Antibody substitutions against a Listeriaceae universal stress protein

Our target was a universal stress protein from Listeriaceae, and the sequence we used may represent a single domain of it.

Target sequence: MNQIFLASDGSPNALNATKEVIKLGAGFSEMQVTVITVIDTSEIKSAALDLKLDKDLLRLKHLKKIENTLGLLREADISHQVEILQGDPAERISQYISEHPADMLVLGSRGLNTIQEIVLGSVSHKLIKQADCPVLVVKR

The site spanned a helical face, the strands beside it and the loops nearby. Against it we had an antibody Fv.

Starting design: VH: EVKLVESGGDLVKPGGSLKLSCAASGFTFSSYTMSWVRQTPDKRLEWVATIYRRGGIIYYPDSVKGRFTISRDNAKNTLYLQIDSLKSEDTAIYFCARLDGGTPMAYWGQGTSVTVSS VL: DIVMTQSPATLSVTPGDRVSLSCRASQTIINLLHWYQQKSHESPRLLIKFANKLESGIPSRFSGSGSGSDFTLSINSVEPEDVGVYYCQNDFNHRYTFGGGTKLEIK

The predicted pose of the binder on its target:
């Protein structure tokens, strides 16, 4: 197990997924993690309407969202890098995985709501269907 | 006391090859990621290679990829840098450095001098 | 790669002066910015890590600030022993790039 892709939007579920990746690292001697985050197409269009956006500000905003994920991996001494993608999250992550082979995709699920069933987010649901590699969904 | 001692620097001709060594002591060498950083005559610092603690993960900048090979022998507590197809721009003082898990280059050796001249 | 730009190239000061050294990254690196000091005929020495965290054993007159792409190293009251060259270093995605350095001199 050498290459792990970790999809993170900085949510609590994504942070729990990060913790599971760290546990996997204890079992594998030199695991590399690619943290994937996506700037949604709608966010790009909104920023363009406000004034020709500073791409650095969008980049900073998204890096700040995942700062805790990156901090945990660094503290655990896990080799990692960040890929900032643009577009529809499920489509772009699936495309990235098809272009860059990985041993596993790790992602969080949404938490429980008013019903007993575990509710998967739309991105997680699509990635389980579309990814060309094993998928680990971390519930909590 | 953490100690890093580089050796193997020399005066060499363009196109030649050179192997640098860094002897480590005062710490568990196999537990740490190691890097090579060079300082050119104009005093600029340039990172040239990183090797993860067990040798399975290696990084190079594009400027040296294909010519530089970092390696380590954890049984001998020694870091290596093989430099092939030497160019005049490789003239520098070469430092080895230890990275402390998540922390940047906290410990540096004294450097070994490489001069590439016709 | 991320280009690190330092200014000024040289700074001449009197002992006791407060000084500030600037470092700008060509794209945001959050707080993954470190500062080094190199005295004449010595190896670089880590001063500040993660933009603003003082390394153990470094005098408290040194401090760092900034995040994103603009960073500052401050020396509250310069001492003669602070003469040397100061480098900032990017640590984003294991592509360690250094600034060109700022030379600190005593008048």
């Amino acid at each position: 197990m050498n290459q792990i892709f970790l999809a993170s939007d900085g949510s609590p579920n994504a942070l729990n997924a990060t913790k599971e990746v760290i546990k996997l690292g204890a079992g594998f001697s030199e695991m590399q993690v690619t943290v994937i985050t996506v700037i949604d197409t709608s966010e790009i269009k909104s920023a363009a309407l406000d004034l020709k956006l500073d791409k650095d500000l969008l980049r900073l905003k998204h890096l700040k969202k995942i700062e805790n994920t990156l901090g945990l991996l660094r503290e655990a001494d896990i080799s990692h890098q960040v890929e900032i993608l643009q577009g529809d999250p499920a489509e772009r992550i699936s495309q990235y995985i098809s272009e860059h082979p990985a041993d596993m995709l790790v992602l969080g699920s949404r938490g429980l709501n008013t019903i007993q069933e575990i509710v998967l987010g739309s991105v997680s649901h699509k990635l389980i269907k579309q990814a060309d590699c094993p998928v680990l969904v971390v519930k909590r | 006391e953490v100690k890093l001692v580089e050796s193997g620097g020399d005066l060499v001709k363009p196109g030649g090859s050179l192997k640098l060594s860094c002897a480590a002591s005062g710490f568990t060498f196999s537990s740490y990621t190691m890097s090579w950083v060079r300082q050119t005559p104009d005093k600029r610092l340039e990172w040239v290679a990183t090797i993860y603690r067990r040798g399975g993960i290696i990084y190079y900048p594009d400027s040296v990829k294909g010519r530089f090979t970092i390696s380590r022998d954890n049984a001998k507590n020694t870091l290596y840098l093989q430099i092939d197809s030497l160019k005049s721009e490789d003239t520098a003082i070469y430092f080895c450095a230890r990275l402390d898990g998540g922390t940047p280059m906290a410990y540096w050796g004294q450097g070994t001098s490489v001069t590439v001249s016709s | 790669d991320i280009v690190m730009t330092q200014s000024p190239a040289t700074l001449s000061v009197t002992p006791g002066d407060r000084v500030s050294l600037s470092c700008r990254a060509s794209q945001t690196i959050i707080n993954l910015l470190h500062w080094y000091q190199q005295k004449s005929h010595e190896s670089p020495r880590l001063l500040i890590k993660f933009a603003n965290k003082l390394e153990s054993g470094i005098p408290s007159r040194f401090s760092g600030s900034g995040s994103g792409s603009d960073f500052t190293l401050s020396i509250n009251s310069v001492e003669p022993e602070d003469v040397g060259v100061y480098y900032c270093q990017n640590d984003f995605n294991h592509r360690y790039t250094f600034g060109g350095g700022t030379k600190l001199e005593i008048k």

The helical part of the site ran from Asp56 to Glu75, mixing leucines with charged residues such as Arg74. The loops offered Ser29, Glu30, Asp77 and Ser79, and the strands offered Gln32 and His80 to Val82. Target residues carry no prefix, while H: and L: mark the antibody's heavy and light chains, each numbered sequentially. All structures were modelled, and every verdict on binding is a prediction from the modelled interface, not a measurement. Each mutant was built on the running best and compared with it.

Mutant 1. We began with H:R54G and L:H94D. H:Arg54 had rested against Ser29 and Glu30, with a backbone hydrogen bond to the latter, while L:His94 only grazed Gln81. The pair was predicted to weaken binding greatly, and the starting design stayed. The model could not place this mutant reliably, so we had no new contacts to read. Glycine may have loosened the loop, or aspartate may have suited its surroundings poorly, but the two effects could not be separated.

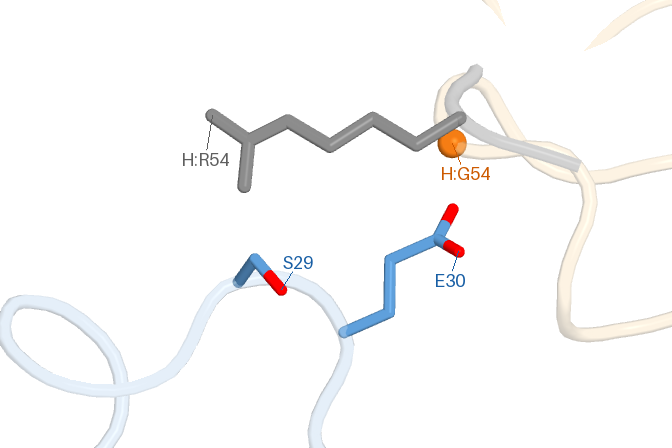
H:R54G near Ser29 and Glu30, with the mutant laid onto the earlier pose; in the close-ups, old side chains are gray, new ones orange and target residues blue. Here and below, any dashes link polar atoms that lie close in one sampled model; the description keeps to bonds found in a majority of the models.

Mutant 2. Next came H:G101K and L:F50M. H:Gly101 had only brushed Arg74 and Asp77, and L:Phe50 had lain against Arg74. This mutant was predicted to strengthen binding, and it became the running best. H:Lys101 formed a salt bridge with Glu75 and a hydrogen bond to its backbone, while L:Met50 kept the contact with Arg74. A long, positive side chain reaching an unused carboxylate was a plausible explanation, though the lysine was not tested alone.

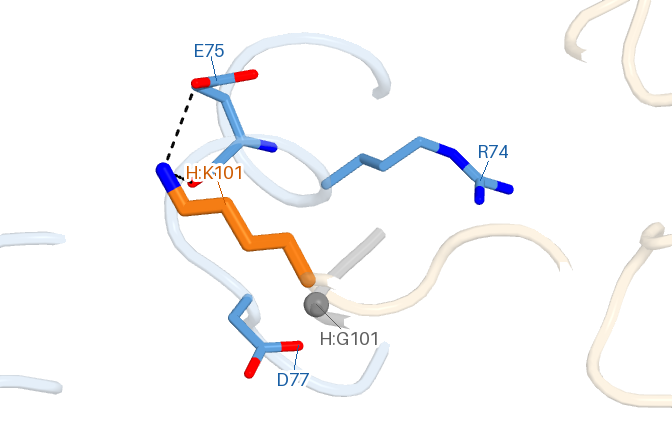
H:G101K, shown with Arg74, Glu75 and Asp77.

Mutant 3. Here L:M50F restored the phenylalanine, alongside L:H94N. In the running best, L:Met50 leaned on Arg74 and L:His94 hydrogen-bonded to the backbone of His80. The combination was superior by the score, and both substitutions were carried forward with H:Lys101. L:Phe50 still met Arg74, and L:Asn94 made the same kind of bond to His80. A compact amide may have fitted the strand more comfortably, but the unchanged contacts did not explain the gain.

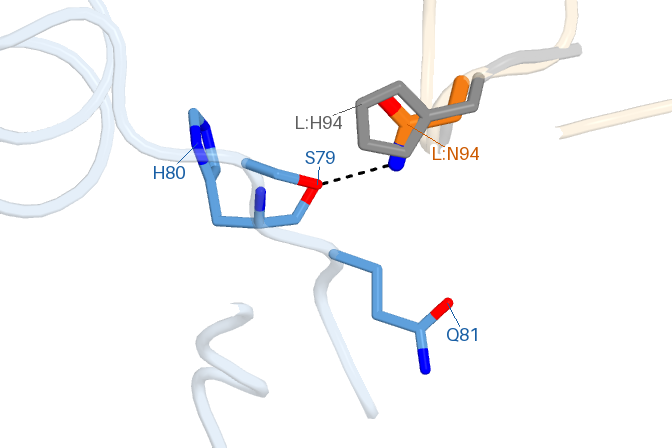
L:H94N beside Ser79, His80 and Gln81.

Mutant 4. We turned to CDR-H2 with H:I57H and H:Y59E. H:Ile57 had nestled among Glu30, Gln32 and Ser79, and H:Tyr59 had hydrogen-bonded to the last two. These changes were expected to hurt badly and were dropped. H:His57 touched and hydrogen-bonded to Gln32 alone, and H:Glu59 found no lasting partner. Ser79 thus lost both residues. Glutamate probably lacked tyrosine's reach, and it also brought negative charge toward an already acidic region.

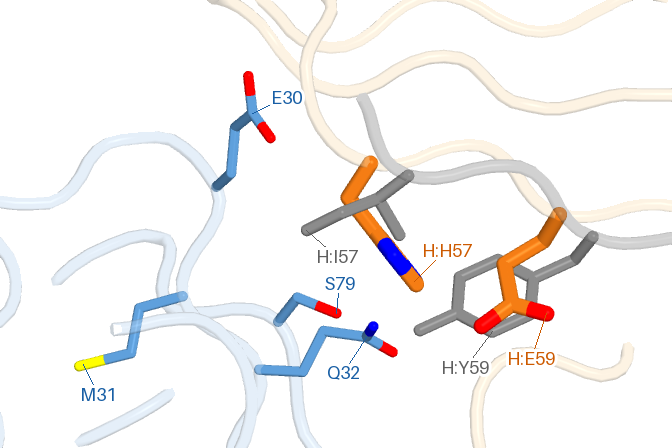
H:I57H and H:Y59E, with Glu30, Met31, Gln32 and Ser79.

Mutant 5. This one paired H:Y59R with H:G102N. The tyrosine had linked Gln32 and Ser79, and the glycine's backbone had hydrogen-bonded to Arg74. The prediction was deleterious, so the running best stood. H:Arg59 bonded only to Ser79, and H:Asn102 bonded to Asp77 in place of Arg74. Elsewhere, H:Ile57 left Ser79, and the salt bridge from L:Asp91 to Arg74 disappeared. The new hydrogen bond apparently could not make up for this wider disturbance.

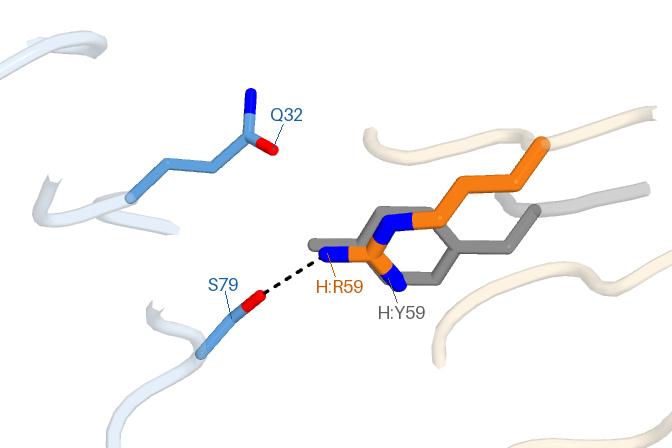
H:Y59R, shown with Gln32 and Ser79.

Mutant 6. L:F50G and L:D91Q changed two partners of Arg74, the ring that lay against it and the carboxylate that paired with its charge. We saw a large expected reduction in affinity and kept neither. Both new residues lacked any stable contact with the target, although L:Asn93 gained some packing against Val82. Glycine has no side chain to support an arginine, and glutamine has no charge to balance it. Losing both interactions together was the likely cause.

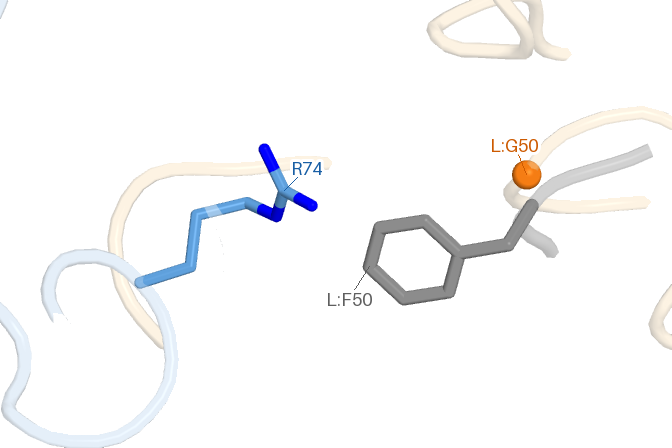
L:F50G next to Arg74.

Mutant 7. In CDR-L1 we tried L:T28W and L:I30V. L:Thr28 had contacted Arg59 and Leu60, and L:Ile30 had covered Leu63 and Glu67. By the score, the result was far inferior to the running best and was set aside. L:Trp28 retained only Leu60 and L:Val30 only Glu67, while L:Asn93 again picked up Val82. Valine, one carbon shorter, probably fell short of Leu63, and tryptophan may have been too bulky to settle against the helix.

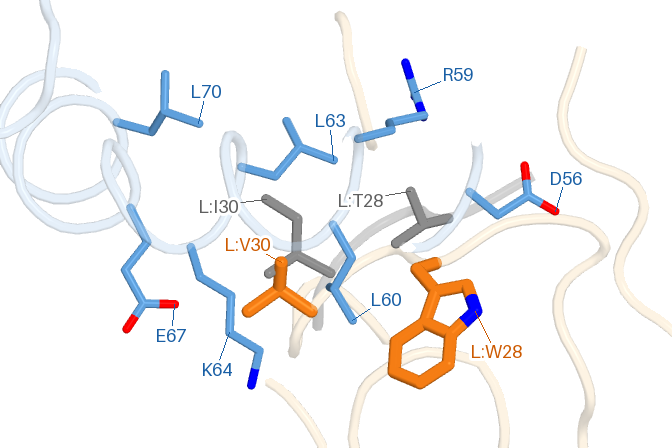
L:T28W and L:I30V along the helix bearing Arg59, Leu60, Leu63 and Glu67.

Mutant 8. We then combined H:Y52R with L:T28I. H:Tyr52 had rested on Ser79, and L:Thr28 on Arg59 and Leu60. Together they were expected to enhance affinity, and both joined the running best. H:Arg52 kept Ser79 and added a salt bridge and a hydrogen bond to the side chain and backbone of Asp77, respectively. L:Ile28 lay against Asp56 and Leu60. L:Asp91 also gained a backbone hydrogen bond with Arg74, while H:Tyr59 lost its bond to Gln32. Arginine suited the acidic loop, and isoleucine offered a nonpolar surface to a leucine, so either or both could have helped.

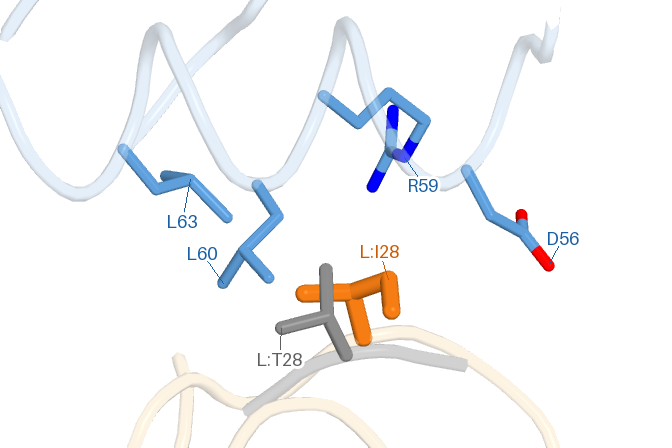
L:T28I among Asp56, Arg59, Leu60 and Leu63.

Mutant 9. H:T103K and H:P104I altered two CDR-H3 residues that had no persistent contact with the target. The pair was predicted to be neutral and was not retained. H:Lys103 pressed against Arg74, bringing two positive charges close, and H:Ile104 just reached it. H:Lys101 regained a salt bridge with Glu75, which had lapsed in the running best, and H:Gly102 made a backbone hydrogen bond with Asp77. However, H:Arg54 lost its packing on Ser29, H:Ile57 left Ser79, and L:Asp91 lost its backbone bond with Arg74. Gains and losses seemed to cancel.

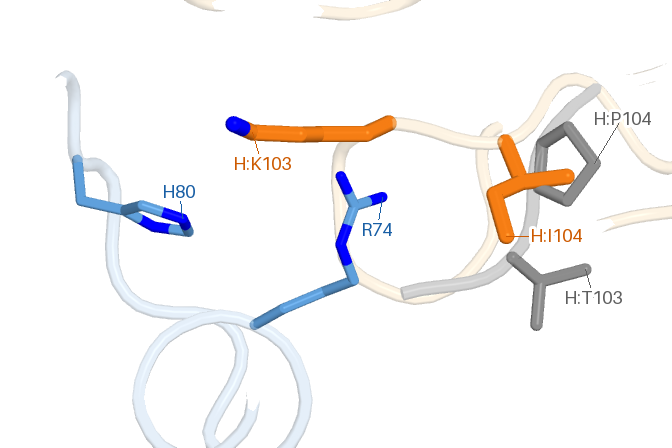
H:T103K and H:P104I near Arg74 and His80, with the old binder laid onto the new pose.

Mutant 10. The substitutions were H:I57S and L:L32F. H:Ile57 had sat among Glu30, Gln32 and Ser79, whereas L:Leu32 had scarcely reached Arg74. Binding was predicted to weaken sharply, and the running best remained. H:Ser57 only skimmed its three neighbours. L:Phe32 settled on Leu70 and Arg74, and L:Phe92 gained Val82, but H:Arg52 lost its bond to the Asp77 backbone and L:Ile28 left Asp56. As in mutant 4, replacing the isoleucine with a polar residue accompanied a large decline. That suggested its nonpolar bulk mattered, although the larger L:Phe32 might also have shifted the interface.

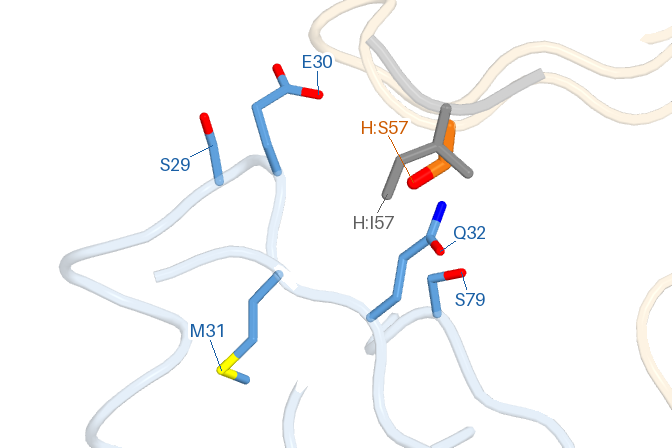
H:I57S, shown with Glu30, Gln32 and Ser79.

Mutant 11. We revisited H:P104I, now with L:F50M. The proline had stood clear of the target, and the phenylalanine had rested on Arg74. This was expected neither to help nor to hurt, and we carried nothing forward. L:Met50 held Arg74, which H:Ile104 touched faintly. H:Arg54 gained Glu30, H:Lys101 bridged to Glu75, and H:Thr103 met Arg74. In exchange, H:Ile57 left Ser79, L:Ile30 left Glu67, and L:Asp91 lost its backbone bond with Arg74. Methionine appeared to be a workable substitute for the ring.

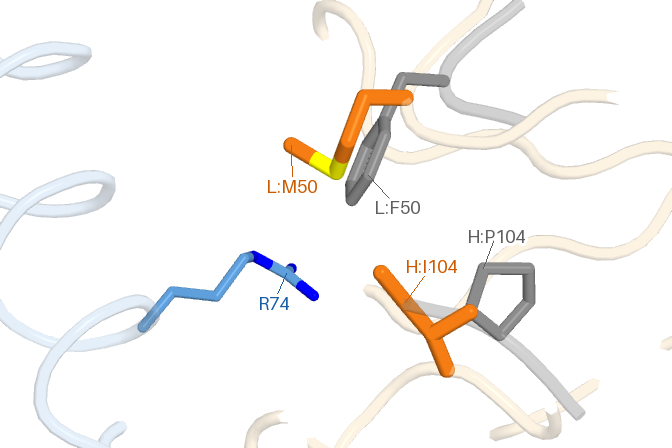
L:F50M and H:P104I around Arg74.

Mutant 12. H:T103K was likewise paired with L:F50M, replacing a threonine with no steady partner and the ring beside Arg74. The score was essentially level, leaving the running best in place. Both new side chains lay against Arg74, the lysine again with like charges close together. The same contacts to Ser29, Ser79 and Arg74 disappeared as in mutant 9. Repulsion may have offset the added packing, and none of the pairings in mutants 9, 11 and 12 showed a predicted benefit.

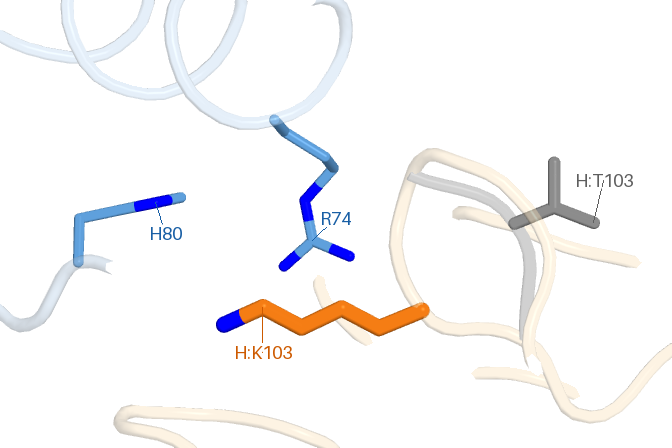
H:T103K near Arg74 and His80, with the old binder laid onto the new pose.

Mutant 13. Here we made H:R54E and H:G102R. By now, H:Arg54 touched and hydrogen-bonded to Ser29, and H:Gly102 only grazed Arg74. The predicted effect was neutral, so neither was adopted. H:Glu54 gave up Ser29 and sat near the similarly charged Glu30. H:Arg102 made a backbone hydrogen bond with Arg74 and a salt bridge with Glu75. A favorable charge pair may have offset an unfavorable one. Evidently the modelled complex could survive without arginine at H:54, which cautioned against blaming its loss alone for mutant 1.

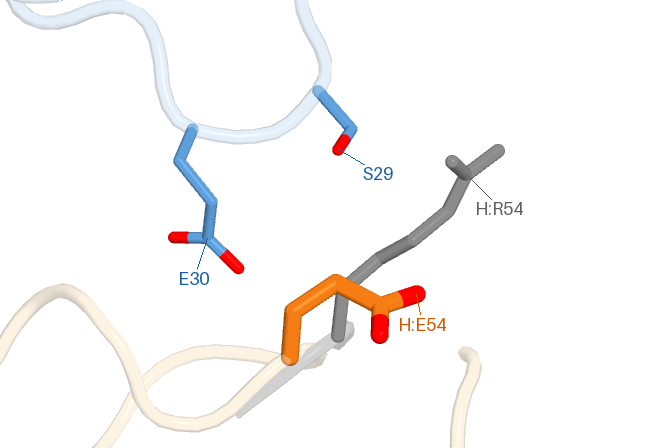
H:R54E beside Ser29 and Glu30.

Mutant 14. This mutant carried L:I28Y and L:N93L. L:Ile28 had contacted Asp56 and Leu60, while L:Asn93 had lain against Gln81 and hydrogen-bonded to the backbone of Val82. The changes were predicted to be strongly deleterious and were discarded. No trustworthy pose emerged, so any explanation was tentative. Leucine's side chain cannot hydrogen-bond to a strand, and tyrosine, like tryptophan earlier, may have been too large at L:28.

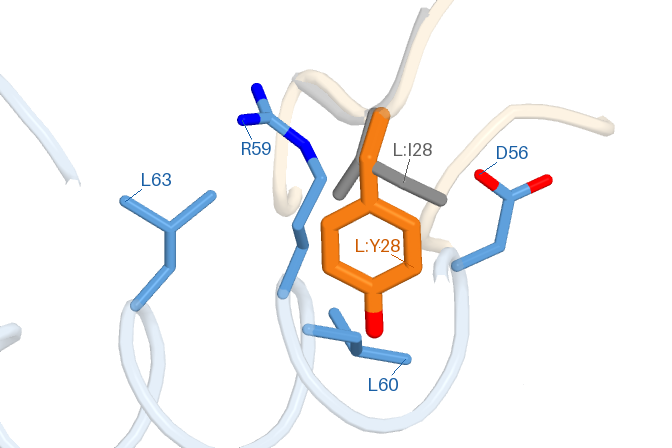
L:I28Y with Asp56, Arg59, Leu60 and Leu63, the mutant laid onto the earlier pose.

The overall best was mutant 8, which differed from the start by H:Y52R, H:G101K, L:T28I and L:H94N. It was far superior to the starting design by the score, and its interface was modelled with confidence.

Final design: VH: EVKLVESGGDLVKPGGSLKLSCAASGFTFSSYTMSWVRQTPDKRLEWVATIRRRGGIIYYPDSVKGRFTISRDNAKNTLYLQIDSLKSEDTAIYFCARLDKGTPMAYWGQGTSVTVSS VL: DIVMTQSPATLSVTPGDRVSLSCRASQIIINLLHWYQQKSHESPRLLIKFANKLESGIPSRFSGSGSGSDFTLSINSVEPEDVGVYYCQNDFNNRYTFGGGTKLEIK

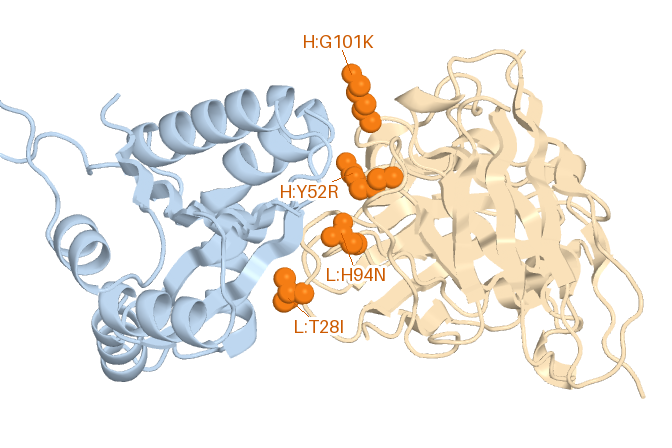
The whole final complex, with the target in pale blue, the binder in pale orange and the side chains that differ from the start as orange spheres.

What did this target want? With the caution that substitutions always came in pairs, the predictions favored positive charge facing its acidic loop, especially H:Arg52 and H:Arg53 at Asp77. They also favored H:Lys101 near Glu75, although that salt bridge came and went and was absent from the final model. Around Ser79 they favored the nonpolar bulk of H:Ile57 and the long reach of H:Tyr59. Arg74 was best served by a carboxylate at L:91 and a sizeable nonpolar side chain at L:50, either phenylalanine or methionine. The helical leucines suited isoleucines at L:28 and L:30, together with L:Phe92, and the exposed backbone of His80 and Val82 suited asparagines at L:94 and L:93.

The predictions argued against large aromatics at L:28, a shorter side chain at L:30, polar residues at H:57, charged residues at H:59, leucine at L:93, and stripping Arg74 of its partners. Placing like charges beside Arg74 or Glu30 brought no predicted gain.